A helical surface that mixes greasy methionines and leucines with glutamine, glutamate and lysine poses a double problem: a binder has to cover the hydrocarbon while leaving the polar groups either partnered or in water. The DUF2007 domain-containing protein from Brevibacillus presented such a site to an antibody Fv.

Target sequence: MDKSFYYSVDRSLVGQYRSMLELMKIPYVVETPVALLKDGANQVVIVFPNMPVKLYGMVRKLFKKDGLPYHK

Starting Fv: VH: EVQLVESGGGLVKPGGSLRLSCAASGFTVSKYLMSWVRQTPEKRLEWVATIFTIHLFQYFPDSVQGRFTISRDNAKNSLYLQMNSLRAEDTAVYYCARYKRISGTIILASWGQGTTVTVSS VL: DIVMTQTPLSLSVTPGQPASISCKSSQSLERNNGVNYLNWYLQKPGQSPQLLIYLASKRASGVPDRFSGSGSGTDFTLKISRVEAEDVGVYYCLQDLQFPLTFGGGTKVEIK

Co-folded model of the target and the binder:
């Protein structure tokens, strides 16, 4: 999977986000970057590939905001 | 143990309204994807509603869109189906159902025992 | 909408004999290099439906190994290698690839 954008979410909500994404058949991976652990130990990131505009619209609705660019 | 107990079914005239309840135990209703599925007198199964956990997104088939709403009451650990403008074709046994995550996929797995709605003059 | 067609509508089976149920979809249920979003349910007399098979071929917890699912794309089969009295009921396929979720019309299995 290419990695294009991400959202930070509370660790306690990851299971609920995973269930919704899997129901909608939206590809994703979950990561716990070292930098995020130092600054927000209760947070993880959900990372998404490039996707068609209609599918991104569904993801954007799910999180109620735009994703951040994934840079490594 | 996961349990789902539906209630609120009955006889109602066309154009009427009815609110179905689903009392859940063994899990927290607000943390799980939930659906209503109905079984017609002809024994066909029809999906009726799905409610999401975060931001409470709801999905419905065209046959009930605009007439039915699905909701939760977290304090009572319960799911509801509000049915308005009822029609004869809404006559069915209504099941509350919970999704389960298995092997990285989400499956409609646990079903209640159902509550019967009859829409008739 | 994805139309699901089950055949036969009913089966009358001698105990210990095999049974086979077909489910066909109007569109492919295959995604992600071989994942097929097709589930099977059994509704025993007087009970609510229970999950038997998910992702076309995977048995749910507690389901006996005499039940097997196969197929891909638009053609799916549920087989019972040796029918027992407790297997009586109505079998349904469900596509959960996309909304609206749609079920097959059901196949009633009886013991003869």

Every effect described here rests on how a computer model judged its own predicted interface; neither structures nor outcomes were measured. Residues are numbered sequentially along each chain, not by an antibody scheme.

In the starting Fv, which was the first working design, the heavy loops covered the target helix from Gln16 to Met24, with CDR-H2 also reaching target Lys61, Leu62 and Lys64. The light chain met target Leu23 and Lys25.

Round 1, heavy I106M, left predicted binding essentially unchanged. Both isoleucine and methionine at this CDR-H3 position lay against target Ser19, Glu22 and Leu23, so a branched and a flexible nonpolar side chain seemed to serve equally. The working design kept isoleucine.

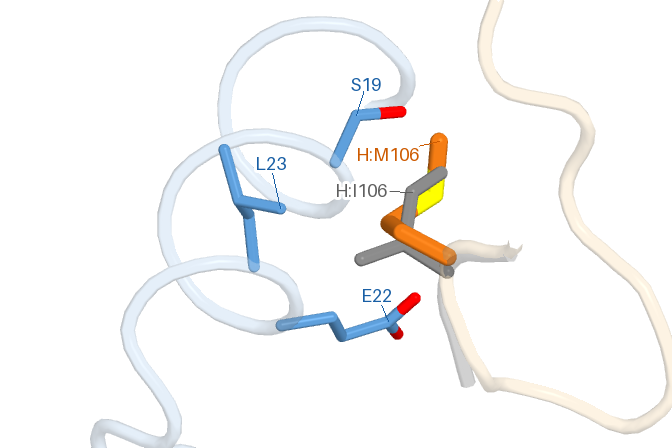
Heavy I106M beside target Ser19, Glu22 and Leu23, with the old side chain gray, the new one orange and the target residues blue. Each close-up shows one of several predicted models, with close polar atoms joined by dashes; only those that persist from model to model count as bonds in the text.

Light F99V, in round 2, gave a far poorer predicted binder. The CDR-L3 phenylalanine had rested on target Leu23, and with valine the Fv could not be placed reliably. Valine was probably too short to replace the ring's cover of that leucine.

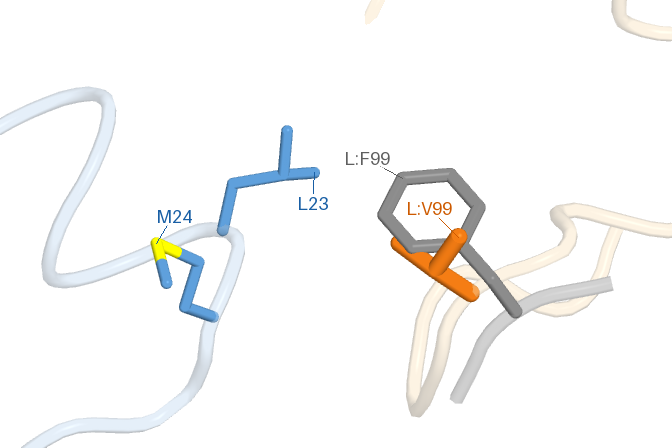
Light F99V with target Leu23 and Met24.

In round 3, light L97W reduced predicted binding. Leucine and tryptophan alike only grazed target Lys25 from CDR-L3, so the larger ring added no real contact. The contacts did not explain the loss.

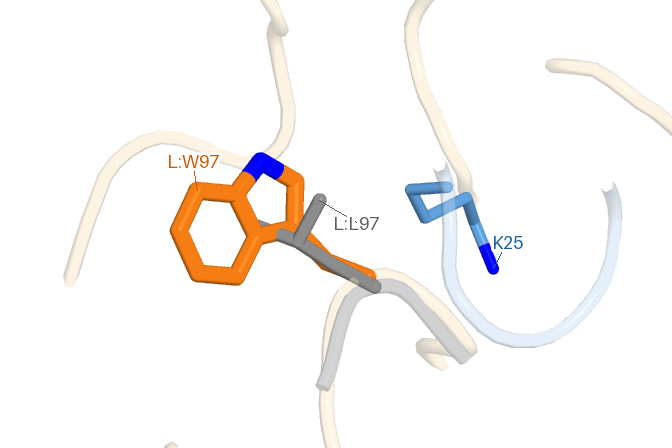
Light L97W near target Lys25.

Round 4 brought heavy F52L, which was predicted to bind far worse. This CDR-H2 ring had bridged target Met20, Leu23, Met24 and Leu62, and the leucine variant had no dependable binding mode. Since leucine is also hydrophobic, the patch apparently needed the breadth or flatness of the ring.

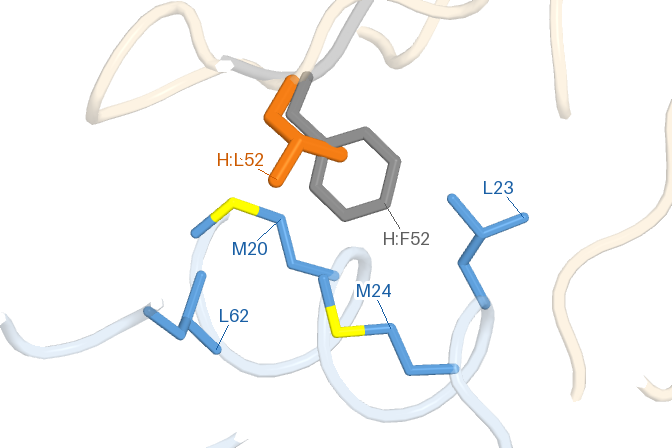
Heavy F52L among target Met20, Leu23, Met24 and Leu62.

Round 5 combined heavy L33I + heavy I54L + light D96T, and predicted binding was greatly reduced. Heavy Leu33 in CDR-H1 had touched target Ser19, Met20 and Leu23; heavy Ile54 in CDR-H2 had covered target Gln16, Tyr17 and Met20; and the backbone of light Asp96 had hydrogen-bonded to target Lys25. The variant's placement was uncertain, and no single mutation could be blamed.

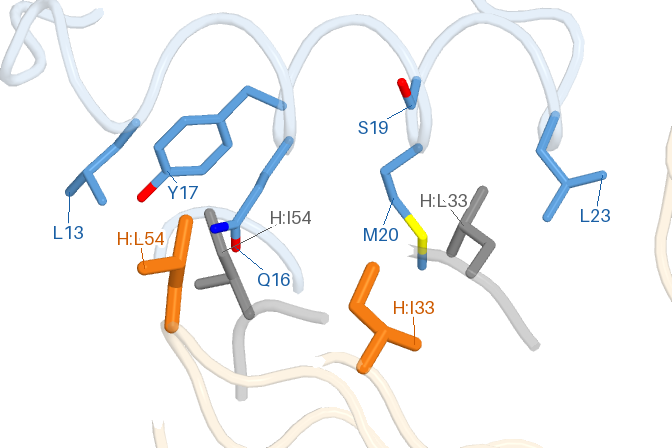
Heavy I54L and L33I with target Leu13, Gln16, Tyr17, Ser19, Met20 and Leu23.

Heavy H55M, in round 6, was expected to reduce affinity sharply. The CDR-H2 histidine had hydrogen-bonded to the backbone of target Leu62 and leaned on target Lys64. Methionine's side chain cannot donate such a bond, which may be why no convincing complex emerged.

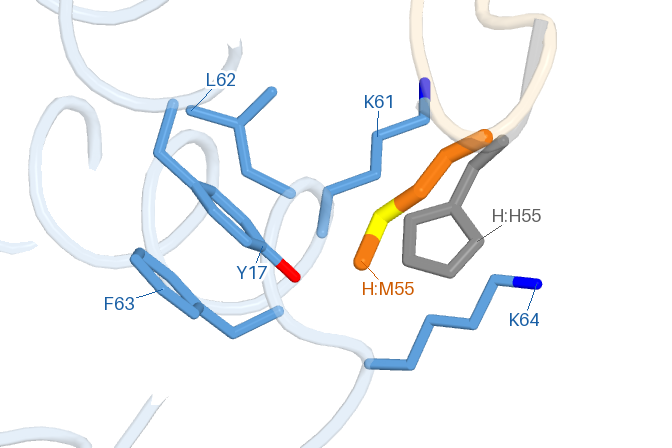
Heavy H55M with target Tyr17, Lys61, Leu62, Phe63 and Lys64.

Round 7, heavy Y59T, produced a poorer predicted binder. Tyrosine had reached from CDR-H2 to target Met24, whereas threonine made no consistent contact. Methionine sits well against aromatic rings, and losing that pairing plausibly accounted for the cost.

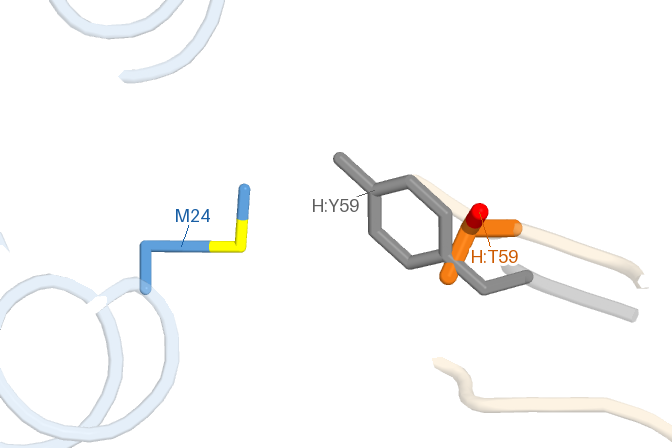
Heavy Y59T beside target Met24.

With heavy I106R in round 8, predicted binding fell steeply. Isoleucine's contacts with target Ser19, Glu22 and Leu23 gave way to an unresolved interface. Arginine might have paired with that glutamate, but it also brought charge against a leucine, in a region already holding target Arg18 and heavy Arg101. That could explain why it fared worse than neutral methionine.

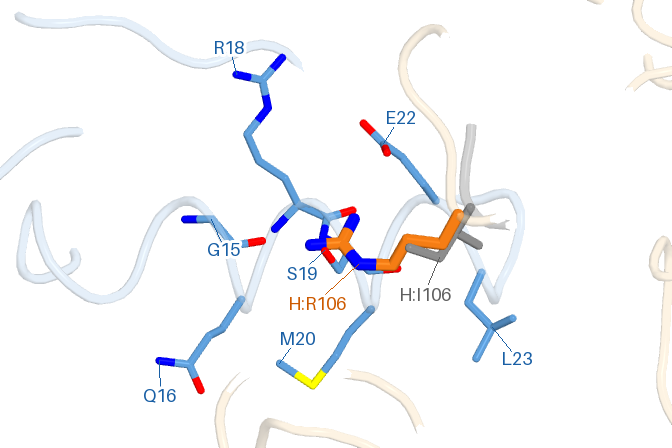
Heavy I106R laid onto the earlier design's pose, with target residues including Arg18, Ser19, Glu22 and Leu23.

Round 9, heavy F52V + heavy R101G + light F99W, was predicted to bind much worse, and its orientation was uncertain. It removed the heavy ring spanning the hydrophobic patch, deleted the CDR-H3 salt bridge to target Glu22 and enlarged the light ring on target Leu23. Any of these could have contributed.

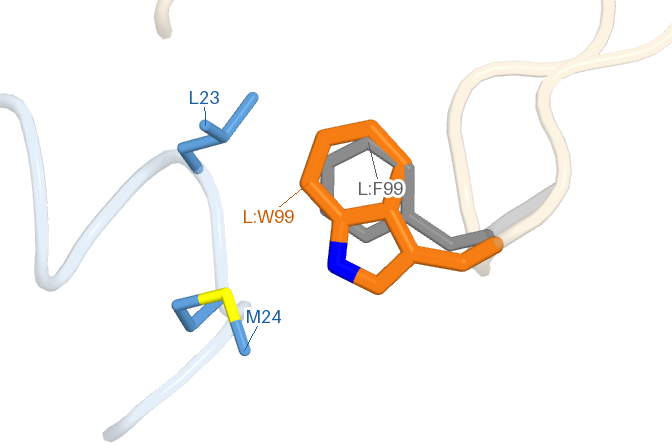
Light F99W laid onto the earlier design's pose, with target Leu23 and Met24.

In round 10, heavy L33D + heavy F52Y + light Y37H made a far poorer predicted binder, without a trustworthy pose. Both heavy positions had contacted target Met20 and Leu23, where a carboxylate or hydroxyl would probably be costly to bury. Light Tyr37 in CDR-L1 had lain against target Lys25, and the effect of shrinking it could not be separated from the rest.

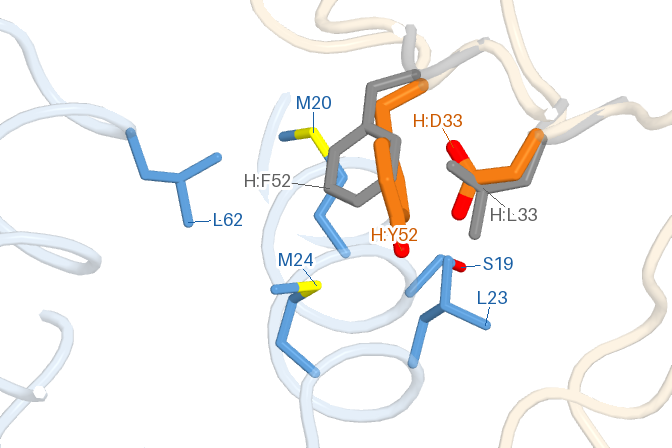
Heavy F52Y and L33D laid onto the earlier design's pose, with target Ser19, Met20, Leu23, Met24 and Leu62.

Light D96E, in round 11, was expected to reduce affinity. The CDR-L3 aspartate had bonded to target Lys25 through its backbone, and the glutamate variant could not be positioned with confidence. As the charge was conserved, the extra methylene may have disturbed the loop presenting that backbone.

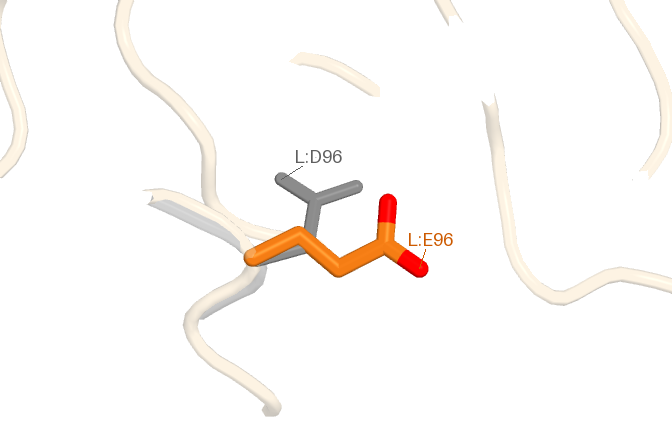
Light D96E, with no target residue close enough to be drawn.

Round 12 introduced heavy S30Y, and predicted binding stayed about the same. Serine and tyrosine each just brushed target Gln16, suggesting that this CDR-H1 position lay at the rim, with room to spare. Serine stayed.

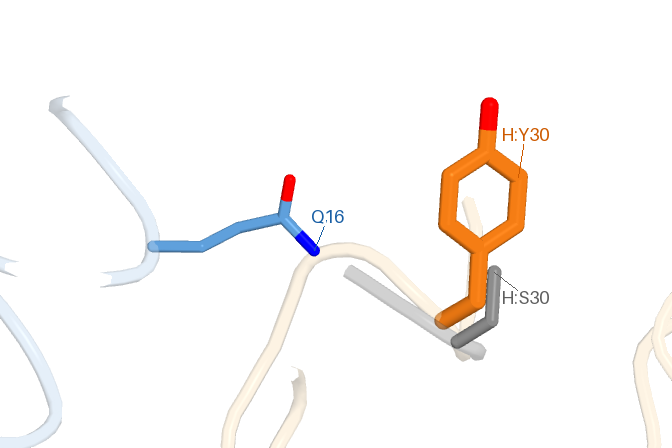
Heavy S30Y near target Gln16.

Heavy L33M + heavy F52Y + heavy I54V, in round 13, strongly reduced predicted binding. All three original residues had converged on target Met20, and their replacements yielded no reliable complex. Reshaping so much of one pocket may have spoiled the fit. F52Y was shared with round 10, but neither round isolated it.

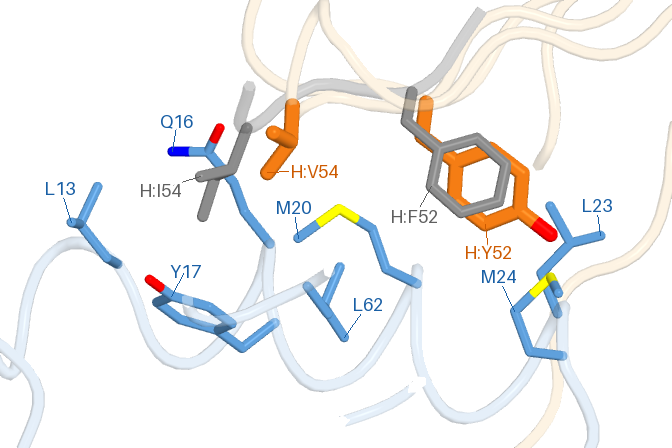
Heavy F52Y and I54V laid onto the earlier design's pose, with target residues including Gln16, Tyr17, Met20, Leu23, Met24 and Leu62.

In round 14, heavy T53P improved predicted binding and entered the working design. The CDR-H2 threonine had hydrogen-bonded to target Gln16; proline instead nestled against target Gln16 and Met20. Added nonpolar contact, perhaps with a stiffer loop, apparently outweighed the lost bond.

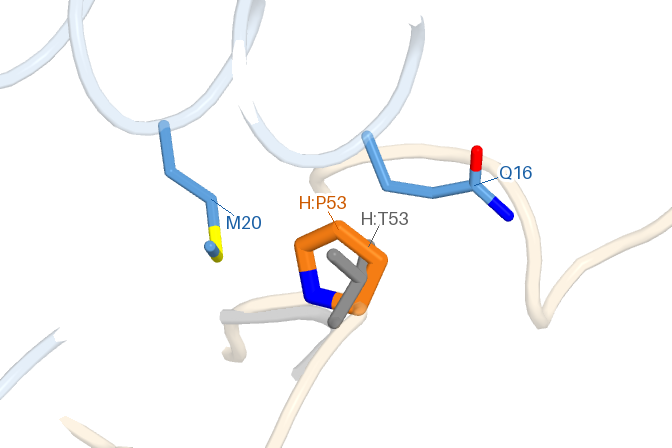
Heavy T53P with target Gln16 and Met20.

Round 15 added heavy F57I, giving a better predicted binder that was also carried forward. Isoleucine contacted target Lys61 and Leu62 from CDR-H2 just as phenylalanine had. The contacts left the gain unexplained, though a compact aliphatic group may have fitted more comfortably.

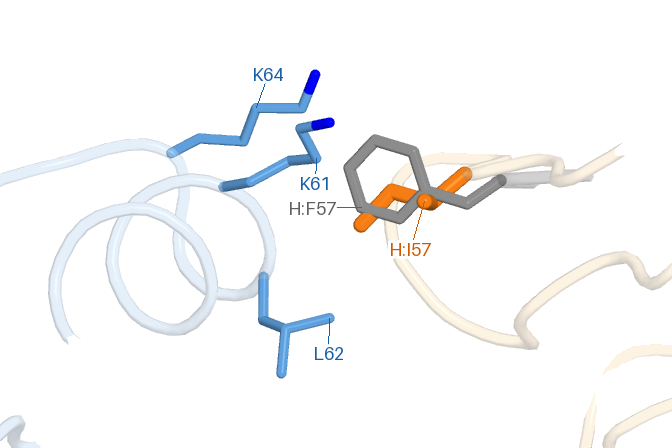
Heavy F57I with target Lys61, Leu62 and Lys64.

Heavy I106M returned in round 16, on the updated working design, with no appreciable change in predicted binding. Methionine again matched isoleucine's contacts with target Ser19, Glu22 and Leu23, and was not retained.

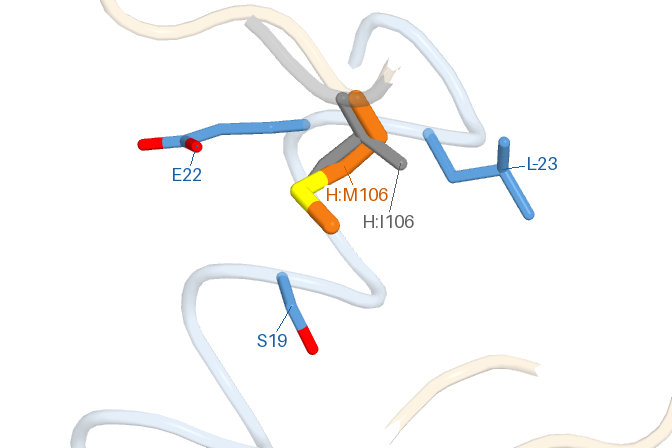
Heavy I106M with target Ser19, Glu22 and Leu23.

Round 17, heavy L33I + heavy I54L + heavy Y99W, was expected to enhance affinity and became the working design. Heavy Leu33 had by then been touching only target Ser19 and Leu23, and isoleucine added Met20. Heavy Leu54 kept its predecessor's contacts with target Leu13, Gln16, Tyr17 and Met20, while heavy Trp99 in CDR-H3 offered target Leu23 a broader ring than tyrosine had. Elsewhere, heavy Tyr59 regained target Met24 and light Leu97 settled against target Lys25, suggesting a snugger fit overall.

No one mutation could take the credit. L33I and I54L had also appeared in round 5, which cast suspicion on light D96T there, although the surrounding sequence differed too.

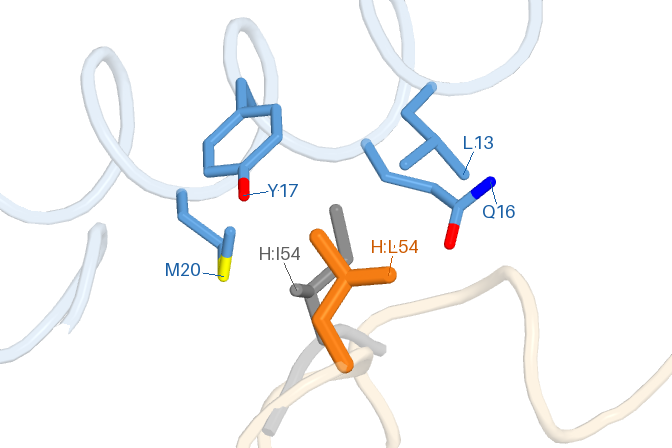
Heavy I54L with target Leu13, Gln16, Tyr17 and Met20.

In round 18, heavy K31E + heavy I106M + light R31L was predicted to bind far worse, lacked a credible pose and was dropped. Heavy Lys31 in CDR-H1 had leaned on target Gln16, whereas light Arg31 in CDR-L1 had made no lasting contact. Because I106M alone had twice been neutral, one or both of the charge changes seemed the likelier cause.

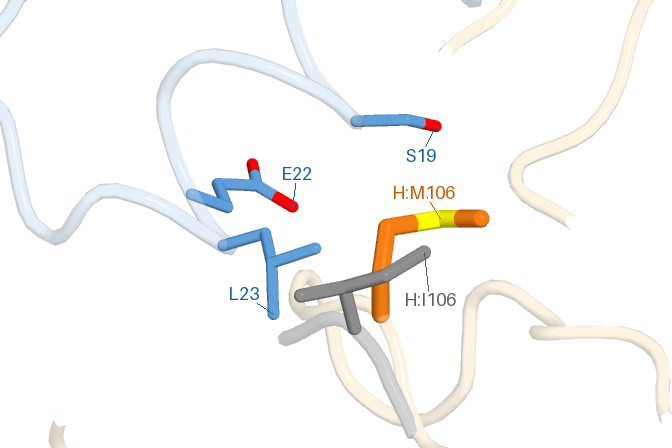
Heavy I106M laid onto the earlier design's pose, with target Ser19, Glu22 and Leu23.

The best design was therefore that of round 17, carrying heavy L33I + T53P + I54L + F57I + Y99W and an unchanged light chain. It was a far better predicted binder than the starting Fv, with a confidently modelled interface.

Final Fv: VH: EVQLVESGGGLVKPGGSLRLSCAASGFTVSKYIMSWVRQTPEKRLEWVATIFPLHLIQYFPDSVQGRFTISRDNAKNSLYLQMNSLRAEDTAVYYCARWKRISGTIILASWGQGTTVTVSS VL: DIVMTQTPLSLSVTPGQPASISCKSSQSLERNNGVNYLNWYLQKPGQSPQLLIYLASKRASGVPDRFSGSGSGTDFTLKISRVEAEDVGVYYCLQDLQFPLTFGGGTKVEIK

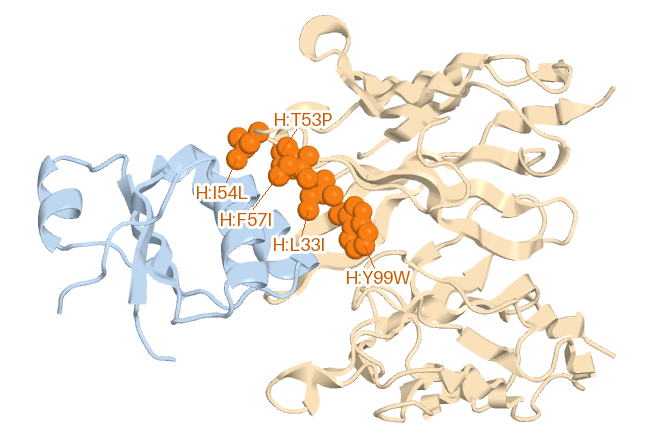
The whole final complex, with the target pale blue, the binder pale orange and side chains that differ from the start as orange spheres.

Overall, the predictions favored closely fitted nonpolar cover for target Met20, Leu23, Met24 and Leu62. Rings at heavy Phe52, heavy Tyr59 and light Phe99 each outperformed a smaller substitute. Proline was preferred at heavy 53 and isoleucine at heavy 57, heavy Ile33, Leu54 and Trp99 were favored as a set, and heavy 106 accepted isoleucine or methionine. Around this core, the best design kept three polar links: heavy His55 to the backbone of target Leu62, heavy Arg101 to target Glu22, and the backbone of light Asp96 to target Lys25.

The predictions argued against shrinking those rings, trading heavy His55 for methionine, lengthening light Asp96 or putting arginine at heavy 106. More tentatively, since the evidence came from combined mutations, they disfavored polar groups at heavy 33 and 52 and loss of the basic residues at heavy and light 31. Extra bulk at the rim brought no predicted benefit at heavy 30 and a penalty at light 97.